Student: What surface does this minibinder cover on its target, the Bacillota UPF0102 protein DWZ97_12900?

The target sequence is: MNRRQAGAFWEEAVTAYLMRSGVNILERNYRCSRGEIDIIGFHRGCLVFFEVKYRNDDRFGTALEAVGSAKQEKICRCADWYLWKHPAEGDVQIRFDVVAVCRKEIQWIQNAFEYRRAGTWNSRRRR

The starting binder is: MPDFDEGFKKIFEAAAKSKDKETQKLYKLFKKSYPKLKELRAKGEIDDEEVELFLKLFSPILQ

Computed backbone of the complex, before any changes:
Amino acid sequence: MNRRQAGAFWEEAVTAYLMRSGVNILERNYRCSRGEIDIIGFHRGCLVFFEVKYRNDDRFGTALEAVGSAKQEKICRCADWYLWKHPAEGDVQIRFDVVAVCRKEIQWIQNAFEYRRAGTWNSRRRR
Amino acid sequence: MPDFDEGFKKIFEAAAKSKDKETQKLYKLFKKSYPKLKELRAKGEIDDEEVELFLKLFSPILQ
């Protein structure tokens, strides 16, 4: 089973895990031109964007090491698109989580990485 | 044979007895996943530990 097949398969079980953990699931496999988000849900007052990772080996390190900066950027841009299409009443708190599935266990890493705004981020540095 | 059908039977029976909407949603999700889980097991592409984890993530519904 390749990584895409493993991730898609385990996403179902992760969804169940999140639901019974108090997450209200809003979207699955949300896609936009900027990327995709595996799961979007509401948890303890936050709009949460979940990345599901299937790991077939015993990699040490944190969920941040498993989700590189390029992927984080794509997720943030896709979250921007979601927020634009689904305007909230007032300010909404957002969170980016990672759910890692290994052969024997699941790890839910809340606040795995921080949101970064596009265009309002230091554009002086980008140029 | 591993009691693959027995595990599903327990989940289906619990869902059929429940009036809780969350349990019904979890049942529908499990039913969607079952064909792929069965396929992967038949091909030897998922081992017993992974099957146990998968069922465990759904099984608290049964308690």

Tutor: Its second and third helices cover a target helix bearing Phe9, Trp10, Ala13, Ala16, Met19 and Arg20, plus a neighboring patch from Arg103 to Ile106. All structures and outcomes here are computed, not measured. Each candidate alters the reference, the best design so far. Replaced residues are always the binder's, and the partners they touch are the target's.

Student: What about tyrosine in place of both Leu37 and Glu50, and threonine in place of Phe58? Leu37 touches Phe9, Phe58 covers Ala13 and Ala16, and Glu50 meets Trp10 and Arg103 while hydrogen-bonding to target Tyr54.

Tutor: This is predicted to be strongly deleterious. No reliable pose emerges, so lost hydrogen bonding and nonpolar coverage are only possible causes.

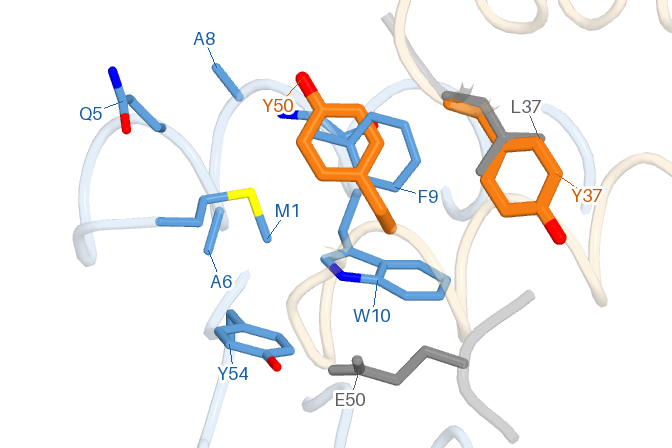
Tyrosines (orange) in place of Leu37 and Glu50 (gray), overlaid on the reference pose near target Phe9, Trp10 and Tyr54 (blue). Only one of the repeated predictions is pictured each time, with dashes for its possible hydrogen bonds; only those that persist from model to model count as bonds in the text.

Student: And tyrosine in place of Leu26, which touches Ala16 and Met19, with glutamate in place of Pro60, which rests on Arg20?

Tutor: The pair is predicted to destabilize the complex. The binder's placement is uncertain, so contacts cannot explain why.

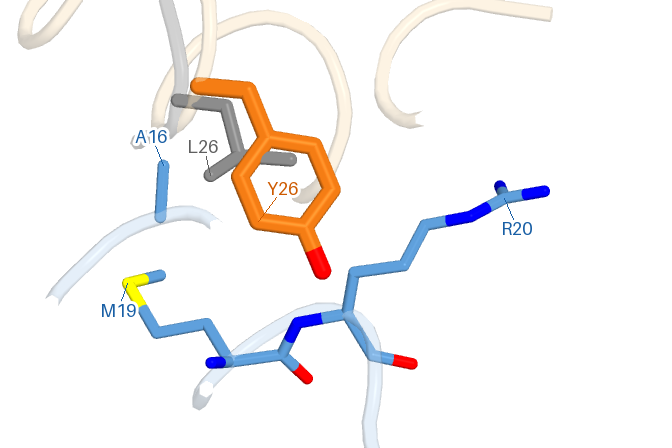
Tyrosine in place of Leu26, near target Ala16, Met19 and Arg20.

Student: Suppose methionine goes in place of Leu26, Leu40 and Leu57, and aspartate in place of Glu49? Leu40 touches Met1 and Phe9, Leu57 touches Ala13, Tyr17 and Ile106, and Glu49 forms salt bridges with Arg103 and Lys104.

Tutor: The prediction is neutral, and the reference stays. Met57 adds Trp10 and Val14 and keeps a backbone hydrogen bond to Arg20, while Asp49 loses the Lys104 bridge. Gains and losses may cancel.

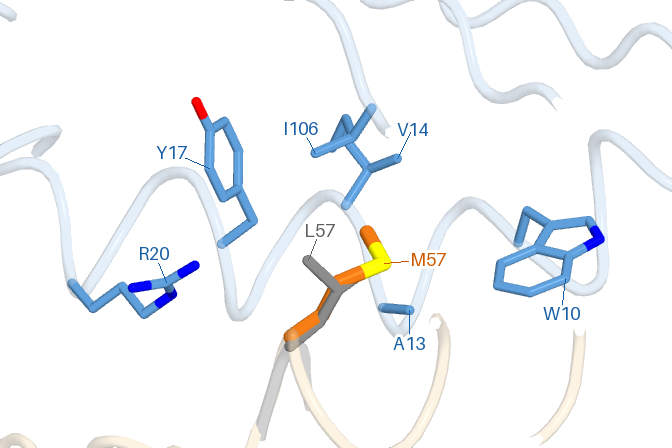
Methionine in place of Leu57, near target Trp10, Val14 and Tyr17.

Student: How about isoleucine in place of that same Leu57, with arginine in place of Lys32, which bridges to Glu12?

Tutor: This is predicted to be beneficial and becomes the reference. Arg32 keeps the salt bridge, and Ile57 adds Ala16. Its branched side chain may suit this alanine-lined surface, though neither change is isolated.

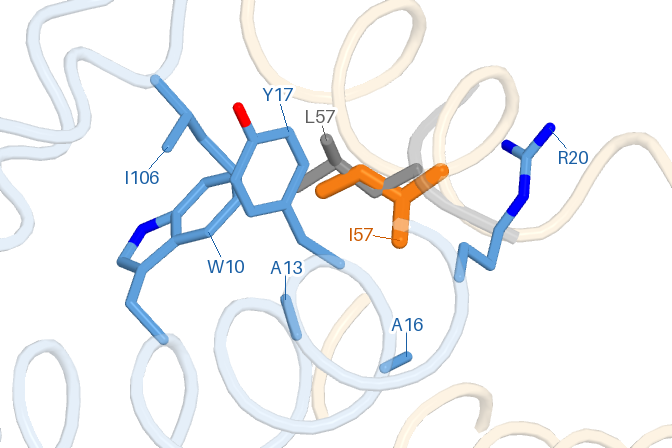
Isoleucine in place of Leu57, near target Ala13, Ala16 and Tyr17.

Student: What of methionine in place of both Arg32 and Phe54, and serine in place of Glu45? They contact Glu12, Phe9 and Met1, respectively.

Tutor: Strong destabilization is predicted, with no dependable pose. Removing a salt bridge and an aromatic contact could both contribute.

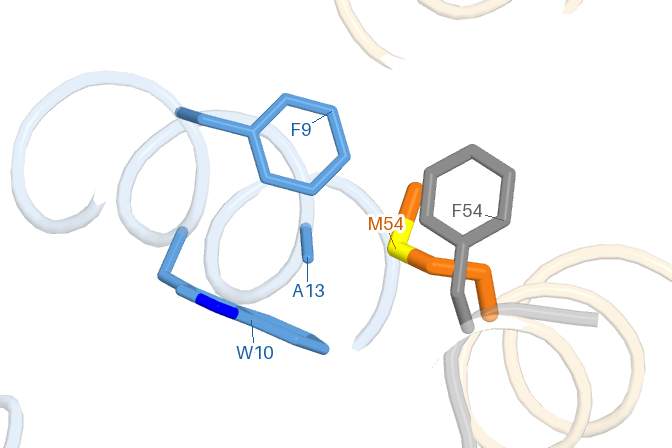
Methionine in place of Phe54, near target Phe9, Trp10 and Ala13.

Student: And threonine in place of Lys36, which lies on Phe9, with tryptophan in place of both Glu50 and Pro60, the partners of target Tyr54 and Arg20?

Tutor: These are predicted to be strongly deleterious. The arrangement is unresolved, but bulky tryptophan may be a poor substitute for glutamate's hydrogen-bonding carboxylate.

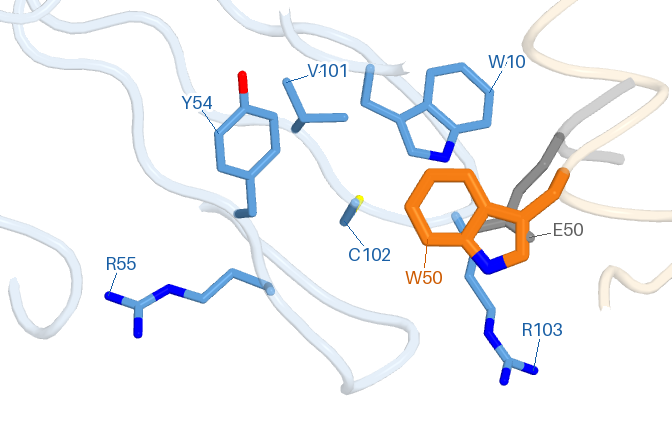
Tryptophan in place of Glu50, near target Trp10, Tyr54 and Arg103.

Student: What about just aspartate in place of Pro60, against Arg20?

Tutor: It is predicted to be deleterious. Asp60 finds no lasting partner, and binder Lys56 loses its backbone hydrogen bond to Arg20. Proline's packing apparently matters more here than an opposite charge.

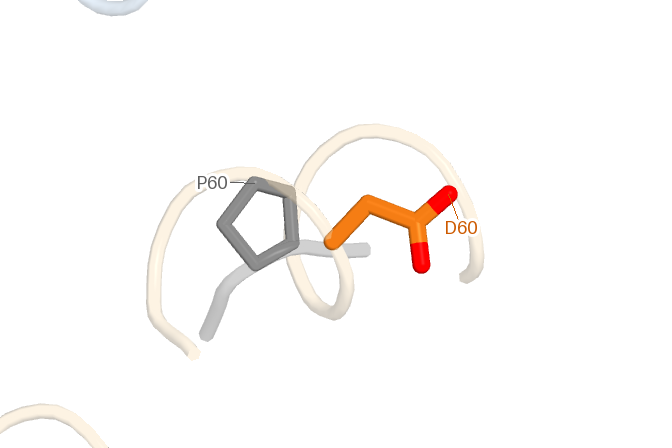
Aspartate in place of Pro60, with the earlier binder overlaid on the new pose.

Student: Consider aspartate in place of Arg32, arginine in place of Glu50, asparagine in place of Phe54 and alanine in place of Ile57. Their partners include Glu12, Arg103, Phe9 and Tyr17, respectively.

Tutor: The set is predicted to destabilize the complex greatly. Without a trustworthy pose, charge repulsion and lost hydrophobic packing remain plausible guesses.

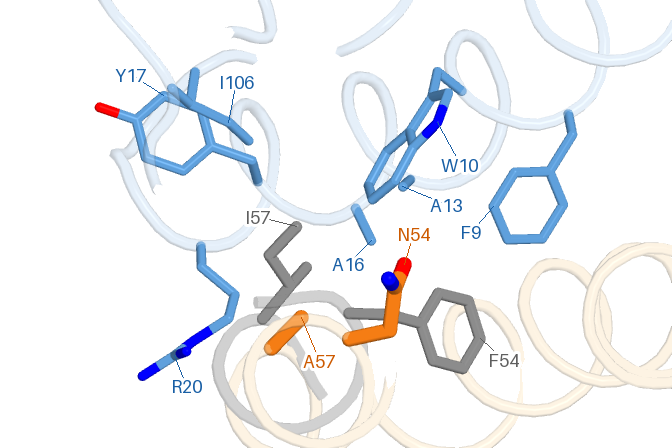
Alanine in place of Ile57 and asparagine in place of Phe54, overlaid on the reference pose near target Phe9, Ala13 and Tyr17.

Student: What about glutamate in place of Arg32, beside Glu12, and aspartate in place of Leu53, which touches Trp10 and Lys104 through Ile106?

Tutor: A strongly deleterious effect is predicted, and the binder cannot be placed reliably. Glu32 might repel Glu12, and burying aspartate against Trp10 would probably be costly.

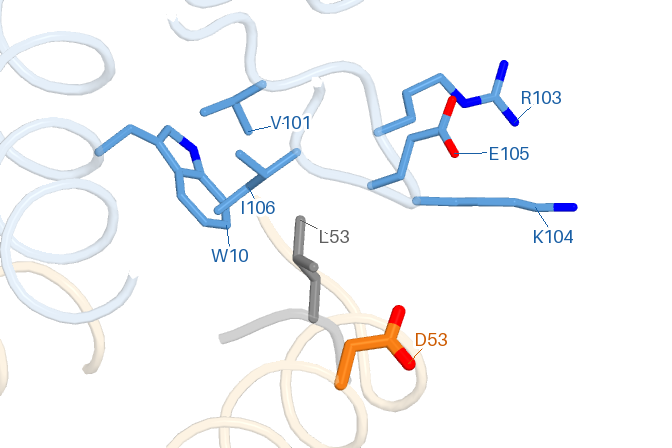
Aspartate in place of Leu53, overlaid on the reference pose near target Trp10, Glu105 and Ile106.

Student: Take glutamine in place of Lys25, methionine in place of Leu26, phenylalanine in place of Leu40 and aspartate in place of Glu49. Lys25 touches Met19, Leu26 now meets Ala16 and Arg20, Leu40 touches Phe9, and Glu49 bridges to Arg103 and Lys104.

Tutor: Together they are predicted to stabilize the complex, and all carry forward. Gln25 and Met26 touch Met19, Phe40 spans Met1 and Phe9, and Asp49 contacts its partners without salt bridges. Broader nonpolar coverage may be responsible, but no single change earns the credit.

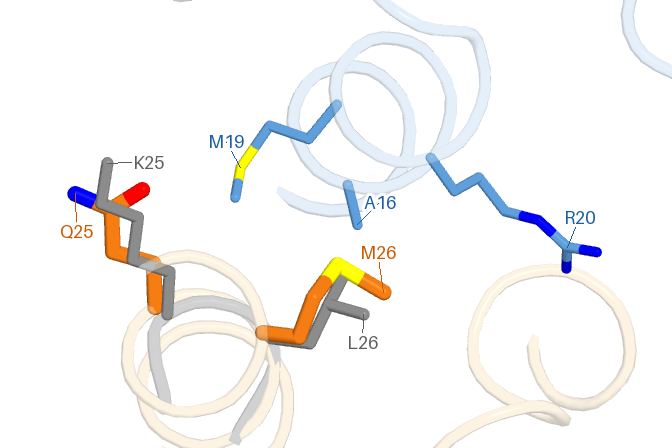
Methionine in place of Leu26 and glutamine in place of Lys25, near target Ala16, Met19 and Arg20.

Student: And arginine in place of Leu29, which covers Thr15 and Ala16, with methionine in place of Leu37, on Phe9?

Tutor: That candidate is predicted to be deleterious. Met37 retains Phe9. Arg29 bridges to Glu12 but also approaches target Arg28, whose repulsion may outweigh the gain.

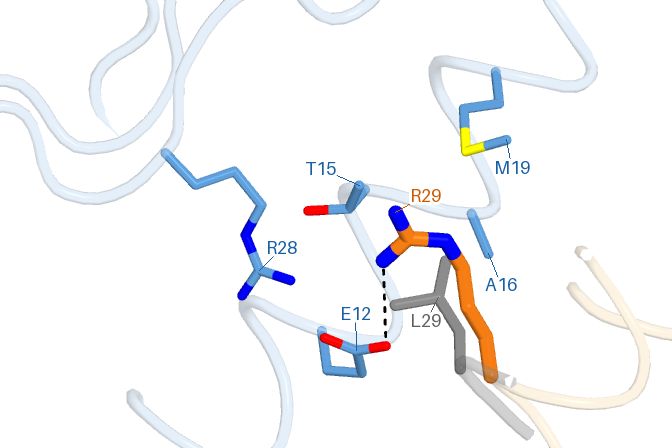
Arginine in place of Leu29, near target Glu12 and Arg28.

Student: What about proline in place of that Leu29, and tyrosine in place of Lys36, on Phe9?

Tutor: The pair is predicted to be beneficial and joins the reference. Pro29 meets Glu12 and Ala16, Tyr36 lies on Phe9, and binder Ser33 gains Phe9 and Glu12. Proline often disrupts helices, but closer approach or aromatic packing may compensate.

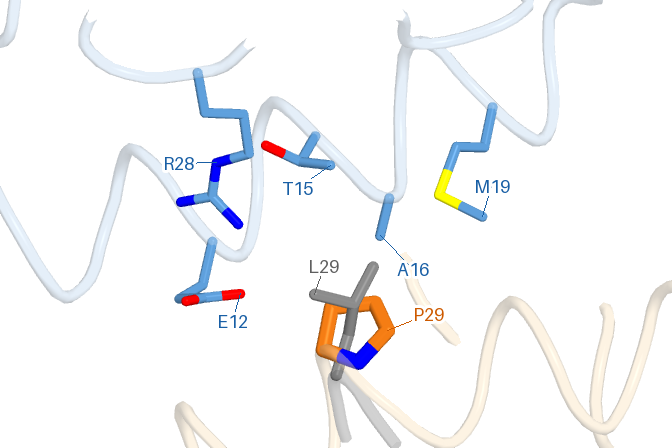
Proline in place of Leu29, near target Glu12, Thr15 and Ala16.

Student: How does alanine in place of Ser33 fare against Phe9 and Glu12?

Tutor: It is predicted to be neutral and is not kept. Both contacts persist, suggesting the hydroxyl is dispensable, although binder Arg32 loses its salt bridge.

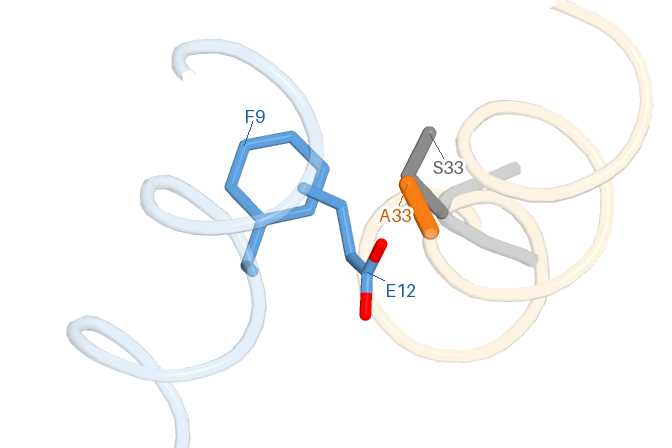
Alanine in place of Ser33, near target Phe9 and Glu12.

Student: And methionine in place of Ile57, which touches Ala13, Ala16, Tyr17 and Ile106?

Tutor: This alone is predicted to destabilize the complex greatly. Met57 gains Trp10 and Val14 but loses Ala16, and binder positions 56 and 57 both lose backbone hydrogen bonds to Arg20. Met57 keeps its bond in the earlier neutral candidate, so the cost may depend on how the surrounding backbone settles.

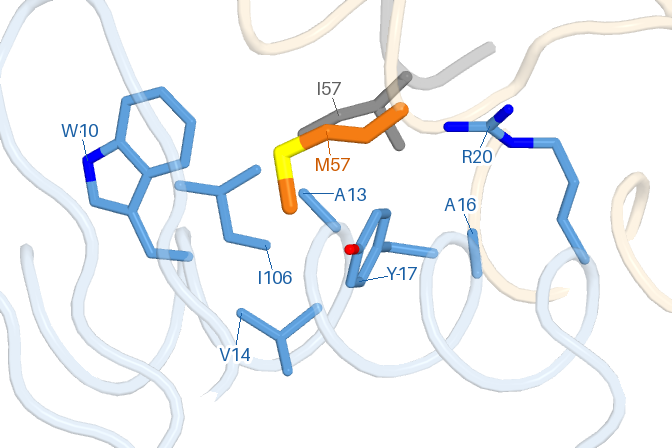
Methionine in place of Ile57, near target Trp10, Val14, Ala16 and Arg20.

Student: What of aspartate in place of Lys56, whose backbone bonds to Arg20?

Tutor: Stabilization is predicted, making this the reference. The contact stays the same, so it offers no explanation, but a negative charge near Arg20 plausibly suits better than a positive one.

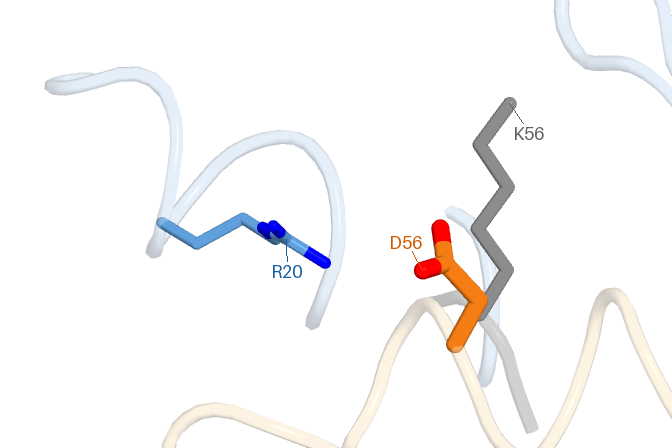
Aspartate in place of Lys56, near target Arg20.

Student: Consider glycine in place of Gln25, threonine in place of Glu39, tyrosine in place of Asp56 and methionine in place of Ile57. Gln25 grazes Met19, Glu39 grazes Gln5, and the others bond to Arg20.

Tutor: The combination is predicted to be strongly deleterious. Tyr56 lies against Tyr17 and Arg20, but both backbone bonds disappear. That echoes Met57 alone, though the other changes may contribute.

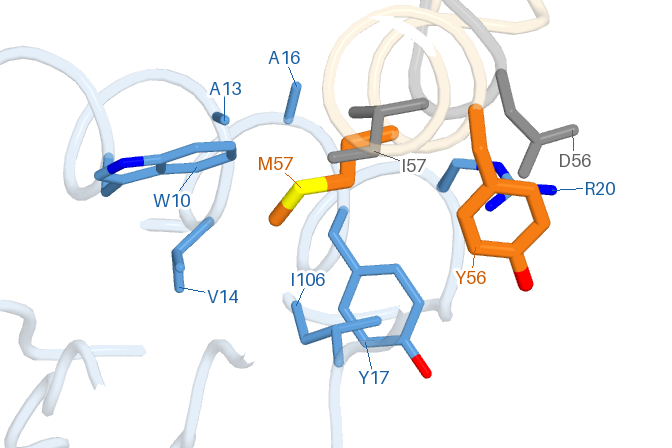
Methionine in place of Ile57 and tyrosine in place of Asp56, near target Trp10, Tyr17 and Arg20.

Student: What about isoleucine in place of Pro2, leucine in place of Glu22 and alanine in place of Ser33? Only Ser33 has consistent partners, Phe9 and Glu12.

Tutor: These are predicted to be beneficial and are kept. Ile2 has no steady partner, Ala33 retains serine's, and Leu22 reaches Met19 and Arg20. Binder Gln25 and Met26 also settle onto Met19, so covering that nonpolar patch is a likely, though unisolated, cause.

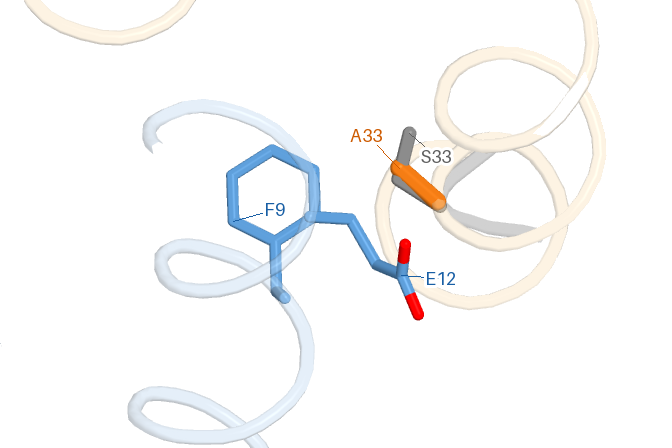
Alanine in place of Ser33, beside target Phe9 and Glu12.

Student: Which design is best overall?

Tutor: This latest one, predicted to bind far better than the start: MIDFDEGFKKIFEAAAKSKDKLTQQMYKPFKRAYPYLKEFRAKGEIDDDEVELFLDIFSPILQ

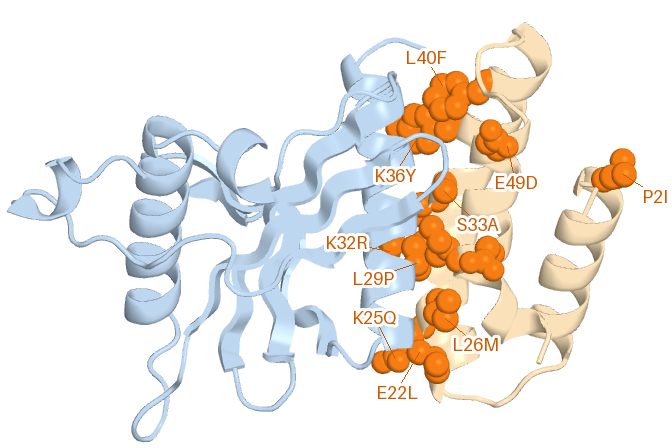
The final complex, with the target pale blue, the binder pale orange and side chains differing from the start as orange spheres.

Student: So what does this target want from a binder?

Tutor: The predictions favor surrounding target Phe9 with aromatic and nonpolar side chains: Tyr36, Leu37, Phe40 and Phe54. They favor binder Leu53 against Trp10, Ile57 and Phe58 over Ala13 and Ala16, Leu22 and Met26 on Met19, and compact residues at 29 and 33. At the polar edges, they favor binder Arg32 by Glu12, Glu50 by target Tyr54, and acidic residues by Arg103 and Lys104. Target Arg20 is best served by Pro60 packing and backbone bonds from Asp56 and Ile57.

They disfavor aspartate at binder position 60 and methionine in place of Ile57. Less certainly, since these come in combinations, they disfavor acids at 32 or 53, arginine at 29, and bulky replacements for Glu50.